Computed interface mutants of a helical minibinder against a DUF1569 domain-containing protein

The surface covered by the binder is a greasy patch on the target's helices, rich in phenylalanine, bordered by a loop that carries polar and positively charged side chains. The target is a DUF1569 domain-containing protein from a Flavobacteriales bacterium, and the sequence shown may be one domain of it. The binder is a minibinder of 65 residues. Structures and outcomes alike were computed; no binding was measured.

Target sequence: MYLDSNNIEKYLKRLDENSFPKWGTLNPSQMLFHCNTFIEVSLGRKKMSFITRIFSRLFFRYLFLKYLNYIDFNINKFKRNSATLPIFKIFPKAIDLDNEKKRLIKIYKKVEEINTDNVIHQMYGQISSLELKKLVRFHTSYHFNQFGLFS

Starting binder sequence: MTEKEKEVLLDVVTIAVMFYLADRFFGIPYNFEALKDFFKAFGKKNGFDYTDEDLDEEVEKYLKN

Computed backbone of the complex, before any changes:
């Protein structure tokens, strides 16, 4: 499955408030908020603290990115029920599912439209725009699969 | 807990989760008790008294995603 801005809305239509995850503890609105937050941090729209950026670049740049390339960004080879950084799991008291769908459709397309050679990622440091797109697609696809949206 | 205390706690928990992930994916062992001792000392330097239980409970929130 190749998640892009042309098909993402089709898959999101399968998600409603009663959808259940195959693993983990997220509900549908939290999952979309989590995906949107990852992209916002990736685009610099939401800031990580200075010290967590330093540690993140040591781990994510030099270990985790190499691992993702080794598995060819294949969500089926990635361990389920993995940990996430706190910034991605701090949820507001109420989350509007339809709002998060609209946000994700819009911001996912913005990532695909990036055409610079390199970007600065708060977690990964300097990476190619292709790597940024792969990271966003991987993360979003992992959570879409978590909720059975590809099946 | 004050907002400053929460911010520092989130920073230390973020680092702890990264160590957890390094072990989980790459087998890079870490001494979680020593790491907690460091975080408690860091909290104390900033005027906060985090317990082992505070750190354990907060880290647990982020381990299943």
């Amino acid at each position: 499955m190749y998640l892009d801005s042309n098909n993402i809305e089709k898959y999101l239509k399968r998600l409603d408030e009663n959808s259940f995850p195959k693993w983990g503890t997220l509900n549908p609105s939290q999952m979309l908020f989590h995906c949107n937050t990852f992209i916002e941090v990736s685009l610099g729209r939401k800031k990580m603290s200075f010290i967590t950026r330093i540690f993140s670049r040591l781990f994510f740049r030099y270990l985790f990115l190499k691992y993702l390339n080794y598995i060819d960004f294949n969500i089926n080879k990635f361990k389920r029920n993995s940990a996430t950084l706190p910034i991605f799991k701090i949820f507001p008291k109420a989350i509007d599912l339809d709002n998060e769908k609209k946000r994700l459709i819009k911001i996912y397309k913005k990532v695909e439209e990036i055409n610079t050679d390199n970007v600065i990622h708060q977690m990964y440091g300097q990476i190619s725009s292709l790597e940024l797109k792969k990271l966003v697609r991987f993360h979003t696809s992992y959570h879409f699969n978590q909720f059975g949206l590809f099946s | 807990m004050t907002e400053k205390e929460k911010e520092v706690l989130l920073d230390v928990v973020t680092i702890a989760v990264m160590f957890y992930l390094a072990d989980r994916f790459f087998g890079i062992p870490y001494n979680f008790e020593a790491l907690k001792d460091f975080f408690k000392a860091f909290g104390k330097k900033n005027g906060f008294d985090y317990t082992d239980e505070d750190l354990d409970e907060e880290v647990e929130k982020y381990l299943k995603n």

In the starting design, the binder's first helix covered most of the patch. Its Ile15, Met18, Leu21, Ala22 and Phe26 faced target phenylalanines, chiefly Phe55, Phe59 and Phe64, while Asp11 hydrogen-bonded to target Ser49. Further along, Arg24 and Phe25 met the target loop around Lys79. The third helix and the C-terminal tail ran beside target residues Ser82 to Lys89. Mutants were made one after another, each from the best design so far, here called the incumbent.

The first mutant carried Ala22Ile, on the first helix, where the small alanine lay against target Phe59. Binding was predicted to stay about the same, and the incumbent was kept. Ile22 still covered Phe59 and also reached Leu63. The added greasy surface suited these neighbours, but was apparently not enough to shift the prediction.

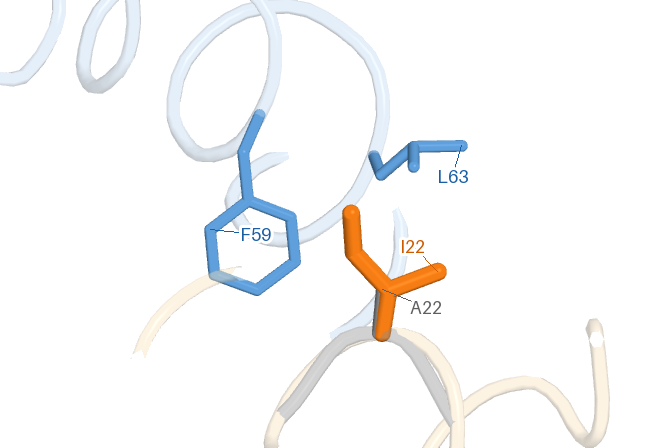
Close-up of Ala22Ile, with the old side chain in gray, the new one in orange and target residues Phe59 and Leu63 in blue. Here and below, any dashes link polar atoms that lie close in one sampled model; the text goes by what most predictions agree on, which may be fewer bonds.

The next mutant combined Thr14Tyr and Leu21Tyr, both on the first helix. Thr14 had touched target Thr52, Leu85 and Pro86; Leu21 had touched Phe59 and Ala83. The pair was predicted to weaken binding, and the incumbent stayed. The model could not place this complex with confidence, so no new contacts can be read. Two bulky rings may have been too much for the space, but the pair does not show which one mattered.

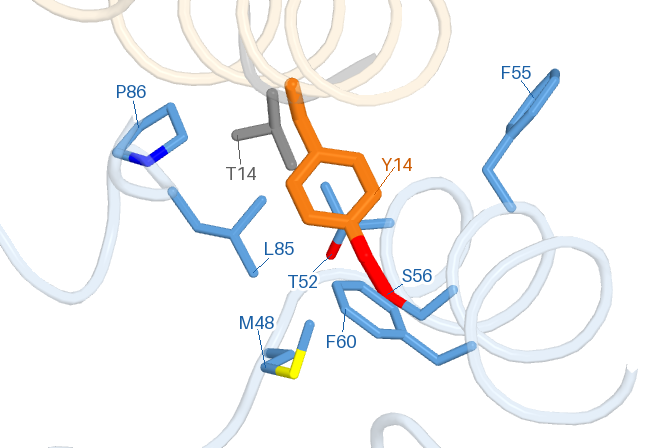
Close-up of Thr14Tyr, with target residues including Thr52, Phe55, Leu85 and Pro86.

Ala22Gly and Tyr62Phe were then made together. Ala22 touched target Phe59; Tyr62, on the third helix, shared a backbone-to-backbone hydrogen bond with Thr84 and lay against Pro86 and Lys89. By the model, this mutant was far less likely to bind, and it was not carried forward. Its placement was again uncertain. Glycine makes a helix more flexible, while phenylalanine lacks tyrosine's hydroxyl; either change could have contributed, and the blame cannot be divided.

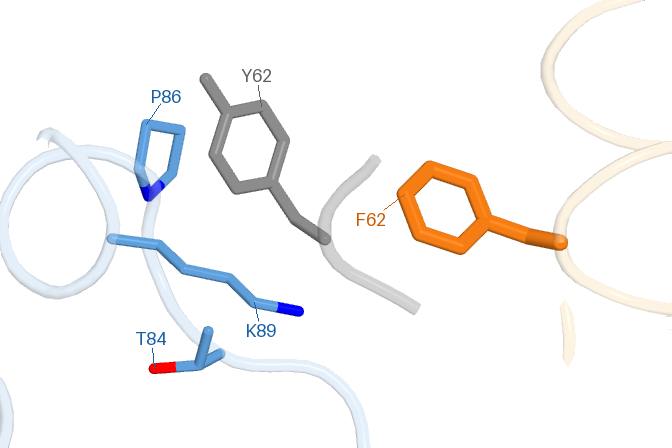
Close-up of Tyr62Phe, laid onto the earlier design's pose, with target residues Thr84, Pro86 and Lys89.

Asn65Val changed the binder's last residue. The asparagine side chain had hydrogen-bonded to target His34 and His143, while the residue's backbone bonded to Ser82 and Tyr142 and its side chain also touched Thr84. The mutation was predicted to strengthen binding, and it became part of the new incumbent. The backbone bonds remained, the histidine bonds were gone, and Val65 rested against Ala83, Thr84 and Lys89. Greasy contact here may have outweighed the lost polar contacts.

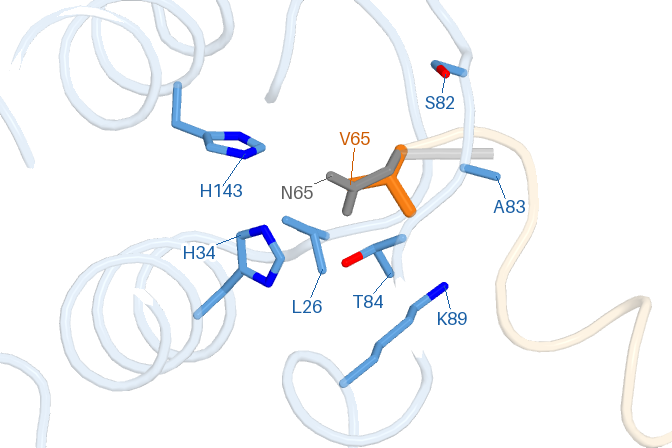
Close-up of Asn65Val, with target residues including His34, Ala83, Thr84, Lys89 and His143.

Thr14Ser trimmed a single methyl group from the first helix, at a position touching target Thr52, Leu85 and Pro86. The model predicted a large boost to binding, and Ser14 was carried forward. The serine itself made only faint contact with the same residues, while nearby Asp11 gained a hydrogen bond to Thr52 and Val17 came to rest on Leu85. A smaller side chain may have let its neighbours settle closer.

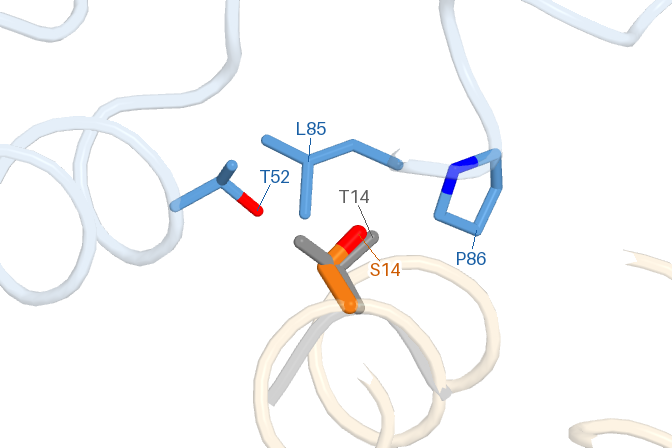
Close-up of Thr14Ser, with target residues Thr52, Leu85 and Pro86.

Lys61Asp reversed a charge on the third helix. Lys61 met the target through its backbone, which hydrogen-bonded to Lys89. Binding was predicted to be greatly diminished, so Lys61 was retained. The backbone bond to Lys89 survived, but elsewhere the Arg24 side chain lost its bond to the backbone of Asn81, and Lys64 lost its backbone bond with Thr25. The contacts do not explain why a charge change at position 61 should cost so much.

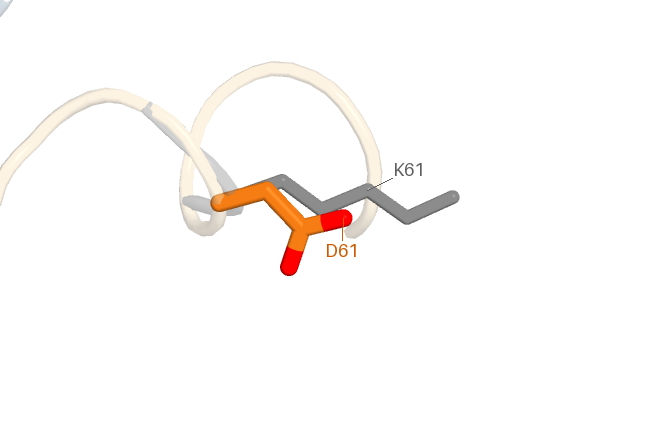
Close-up of Lys61Asp, with no target residue close enough to be drawn.

Leu21Tyr was next made alone. In the incumbent, Leu21 lay against target Phe59 and Ala83. The mutant was far less likely to bind, by the model, and leucine stayed. Tyr21 actually touched more of the target, adding Phe60 and Ser82 and a side-chain hydrogen bond to the backbone of Ala83. Yet Arg24 and Lys64 lost bonds to the loop, perhaps because the larger ring disturbed the fit around it.

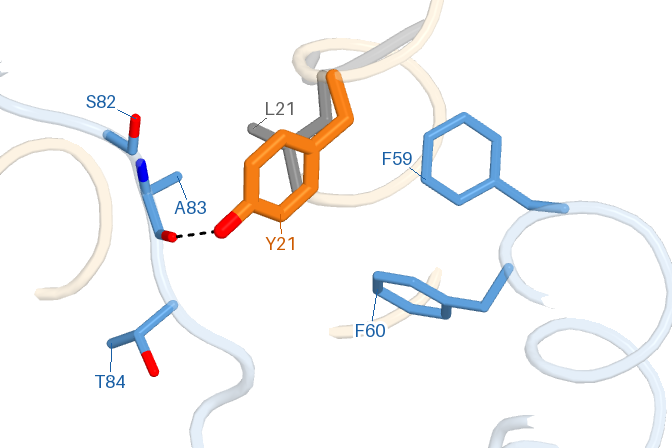
Close-up of Leu21Tyr, with target residues Phe59, Phe60, Ser82, Ala83 and Thr84.

Val17Ile lengthened a greasy side chain on the first helix that touched target Leu85. No real change in binding was predicted, and valine was kept. Ile17 also reached Thr84 and Pro86. The chemistry was almost unchanged, which fits the neutral result, although the extra contact brought no predicted gain.

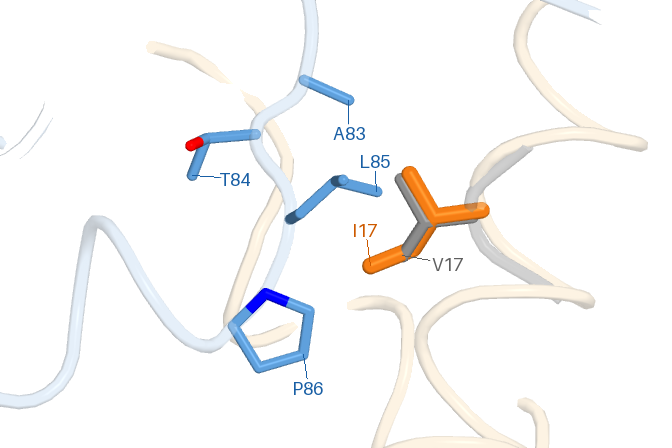
Close-up of Val17Ile, with target residues Ala83, Thr84, Leu85 and Pro86.

Glu7Tyr and Ser14Glu were introduced together on the first helix. Glu7 rested against target Ser49, and Ser14 only grazed Thr52, Leu85 and Pro86. This mutant was predicted to weaken binding greatly, and the incumbent was unchanged. The complex could not be modelled with confidence. One possible reason is that Glu14 set a charge beside the greasy Leu85 and Pro86, but Glu7Tyr may have been equally or more to blame.

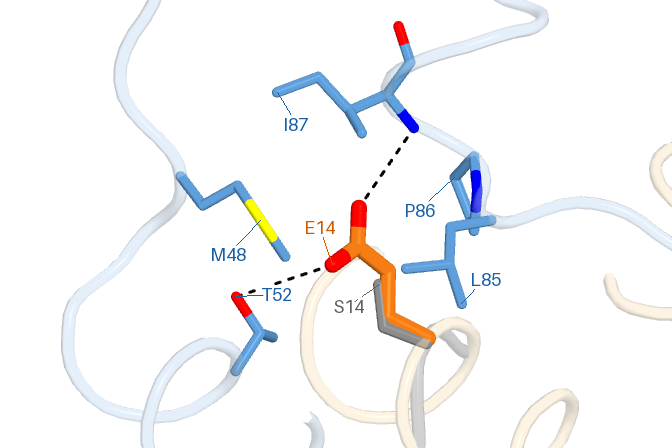
Close-up of Ser14Glu, with target residues including Thr52, Leu85 and Pro86.

Arg24Tyr and Phe25His came together near the end of the first helix. The Arg24 side chain hydrogen-bonded to the backbone of target Arg80 and Asn81, and its own backbone bonded to Lys79. Phe25 lay against Phe64, Tyr67, Phe78 and Lys79. The pair was predicted to strengthen binding, and both mutations were carried forward. Tyr24 kept the side-chain bonds to Arg80 and Asn81 and covered Lys79, Asn81 and Ser82; His25 kept Phe64 and Phe78 and bonded to Ser82. Removing arginine's positive charge beside Lys79 and Arg80 may have helped, but the two contributions were not separated.

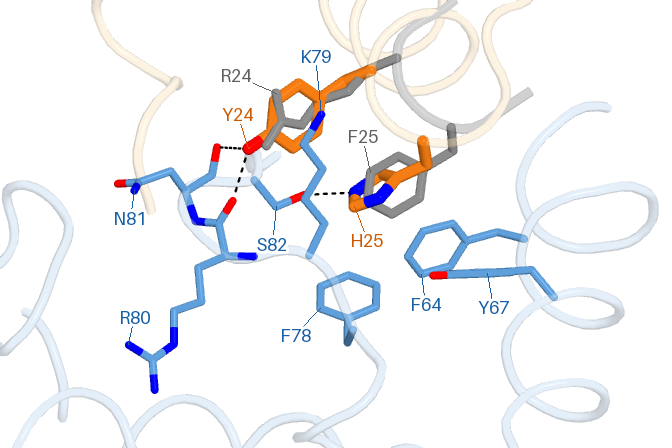
Close-up of Arg24Tyr and Phe25His, with target residues including Phe64, Phe78, Lys79, Asn81 and Ser82.

Met18Phe changed a central residue of the first helix, where methionine touched target Phe55, Ser56, Phe59, Phe60 and Leu85. By the model, the mutant was less likely to bind, and Met18 remained. Phe18 kept all those contacts and added Thr52, so lost coverage is not the explanation. Methionine's flexible chain may simply settle among the target's rings more easily than a rigid ring does.

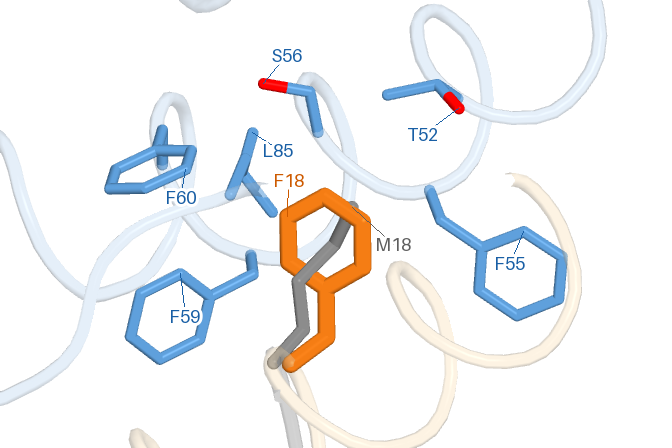
Close-up of Met18Phe, with target residues Thr52, Phe55, Ser56, Phe59, Phe60 and Leu85.

Ala22Met returned to the position facing target Phe59, this time with a long, flexible side chain. The prediction for binding was essentially level with the incumbent, which was kept. Met22 touched Phe59, just as alanine had. Greasy side chains of different lengths thus seem to be accommodated here without a predicted benefit.

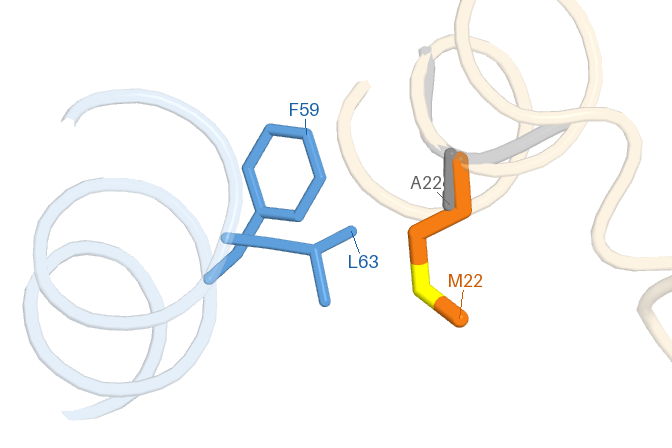
Close-up of Ala22Met, with target residues Phe59 and Leu63.

Ala22Tyr placed an aromatic ring at the same position, again replacing an alanine that touched Phe59. It was predicted to weaken binding greatly and was set aside. Tyr22 touched Phe59 and Leu63, and its side chain hydrogen-bonded to the backbone of Phe59. Meanwhile Leu21 and Phe26 lost their contact with Phe59, which suggests that the bulky ring crowded them out.

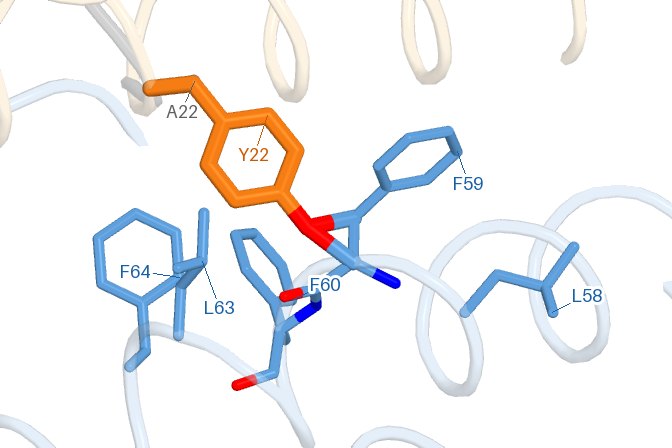
Close-up of Ala22Tyr, with target residues including Phe59, Leu63 and Phe64.

Tyr62Arg altered the third helix, where Tyr62 lay against target Thr84, Pro86 and Lys89 and paired backbone to backbone with Thr84. The model predicted a large loss of binding, and tyrosine stayed. The complex could no longer be placed with confidence. A likely reason is charge: arginine brings a positive group close to the positive Lys89.

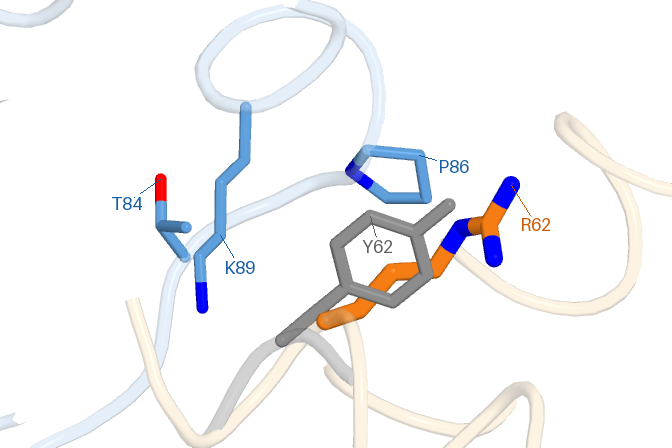
Close-up of Tyr62Arg, laid onto the earlier design's pose, with target residues Thr84, Pro86 and Lys89.

Val12Leu enlarged a side chain on the first helix that had no steady contact with the target. Binding was predicted to be stronger, and the mutation joined the incumbent. Leu12 had no steady target contact either, and Glu7 lost its touch on Ser49. The contacts therefore do not explain the gain; an effect within the binder itself is possible but was not shown.

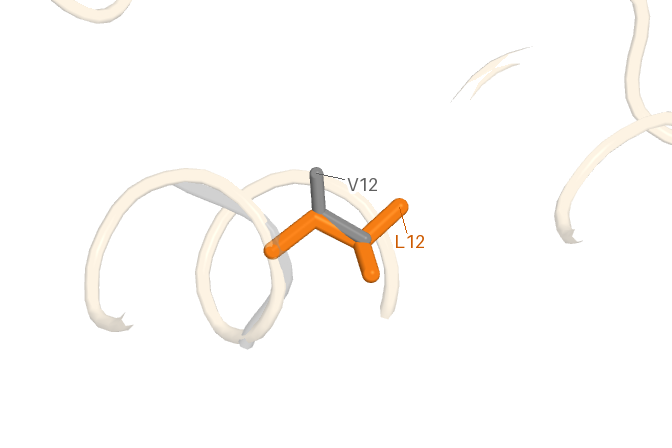
Close-up of Val12Leu, with no target residue close enough to be drawn.

Leu21Met exchanged one greasy side chain for another where leucine touched target Phe59, Phe60 and Ala83. Predicted binding was about equal, and leucine was kept. Met21 held the same contacts and added Phe64, while His25 lost its contact with Phe64. That exchange, between side chains of similar character, is consistent with no net change.

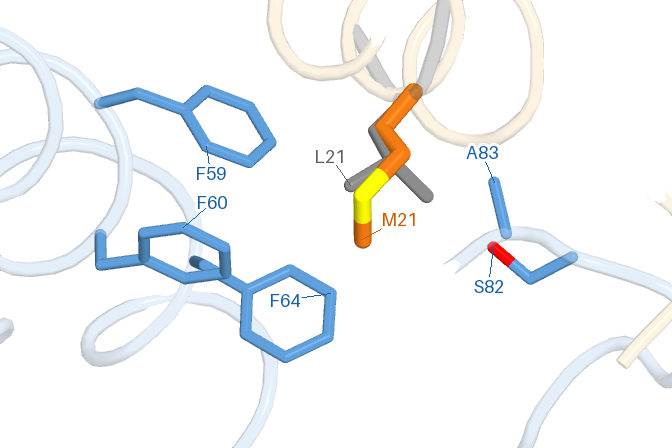
Close-up of Leu21Met, with target residues Phe59, Phe60, Phe64, Ser82 and Ala83.

Ser14Val and Ala22Lys were made together on the first helix; Ser14 touched target Thr52, and Ala22 touched Phe59. Binding was predicted to be far weaker, and neither mutation was adopted. No dependable placement emerged. A charged lysine facing the greasy Phe59 is a plausible cause, but the bulkier Val14 could also have contributed.

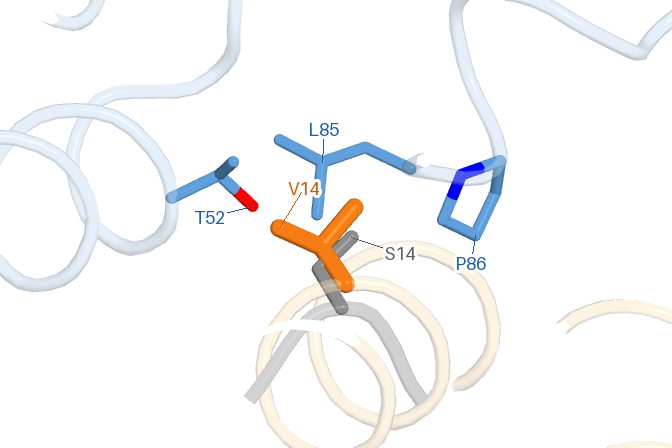
Close-up of Ser14Val, laid onto the earlier design's pose, with target residues Thr52, Leu85 and Pro86.

The overall best design was thus the incumbent carrying Val12Leu, Thr14Ser, Arg24Tyr, Phe25His and Asn65Val, predicted to bind far more strongly than the starting design.

Final binder sequence: MTEKEKEVLLDLVSIAVMFYLADYHFGIPYNFEALKDFFKAFGKKNGFDYTDEDLDEEVEKYLKV

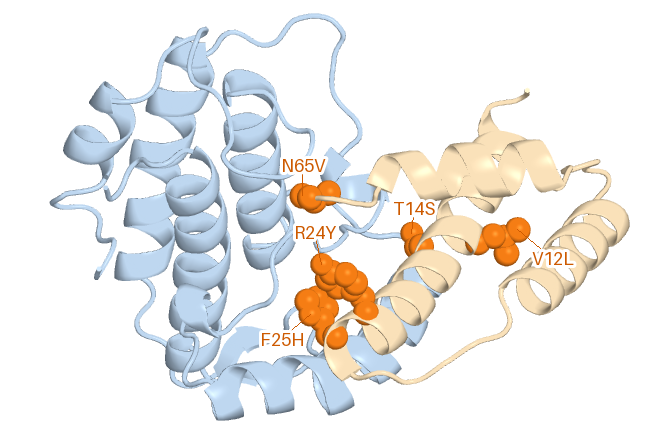
The whole final complex, with the target in pale blue, the binder in pale orange and the side chains that differ from the start as orange spheres.

Taken together, the predictions favor a first helix that sets a greasy face against the target's phenylalanines. Position 21 wants a flexible, greasy side chain: leucine and methionine were level, while tyrosine alone was much worse. Position 18 favors methionine over phenylalanine. Position 22 accepts alanine, isoleucine or methionine but not tyrosine; glycine and lysine appeared only in losing pairs, so their own effects remain open. Position 17 accepts valine or isoleucine. Ile15 and Phe26 also cover the phenylalanines, but neither was varied.

At position 14, near target Thr52, serine is favored over threonine. Tyrosine, glutamate and valine there all belonged to losing pairs, which hints at a need for something small without proving it. Near the target's loop, Tyr24 and His25 are favored as a pair. On the third helix, Tyr62 beside Lys89 should not become arginine, and Lys61 should not become aspartate, though the reason for the latter is unclear. At the tail, valine is favored over asparagine at position 65, with its backbone bonds to Ser82 and Tyr142 retained. Leucine at position 12 is favored without any visible contact to account for it. Above all, the predictions advise against judging a mutation by added contacts alone: Leu21Tyr, Met18Phe and Ala22Tyr each touched more of the target, yet each was predicted to bind less well.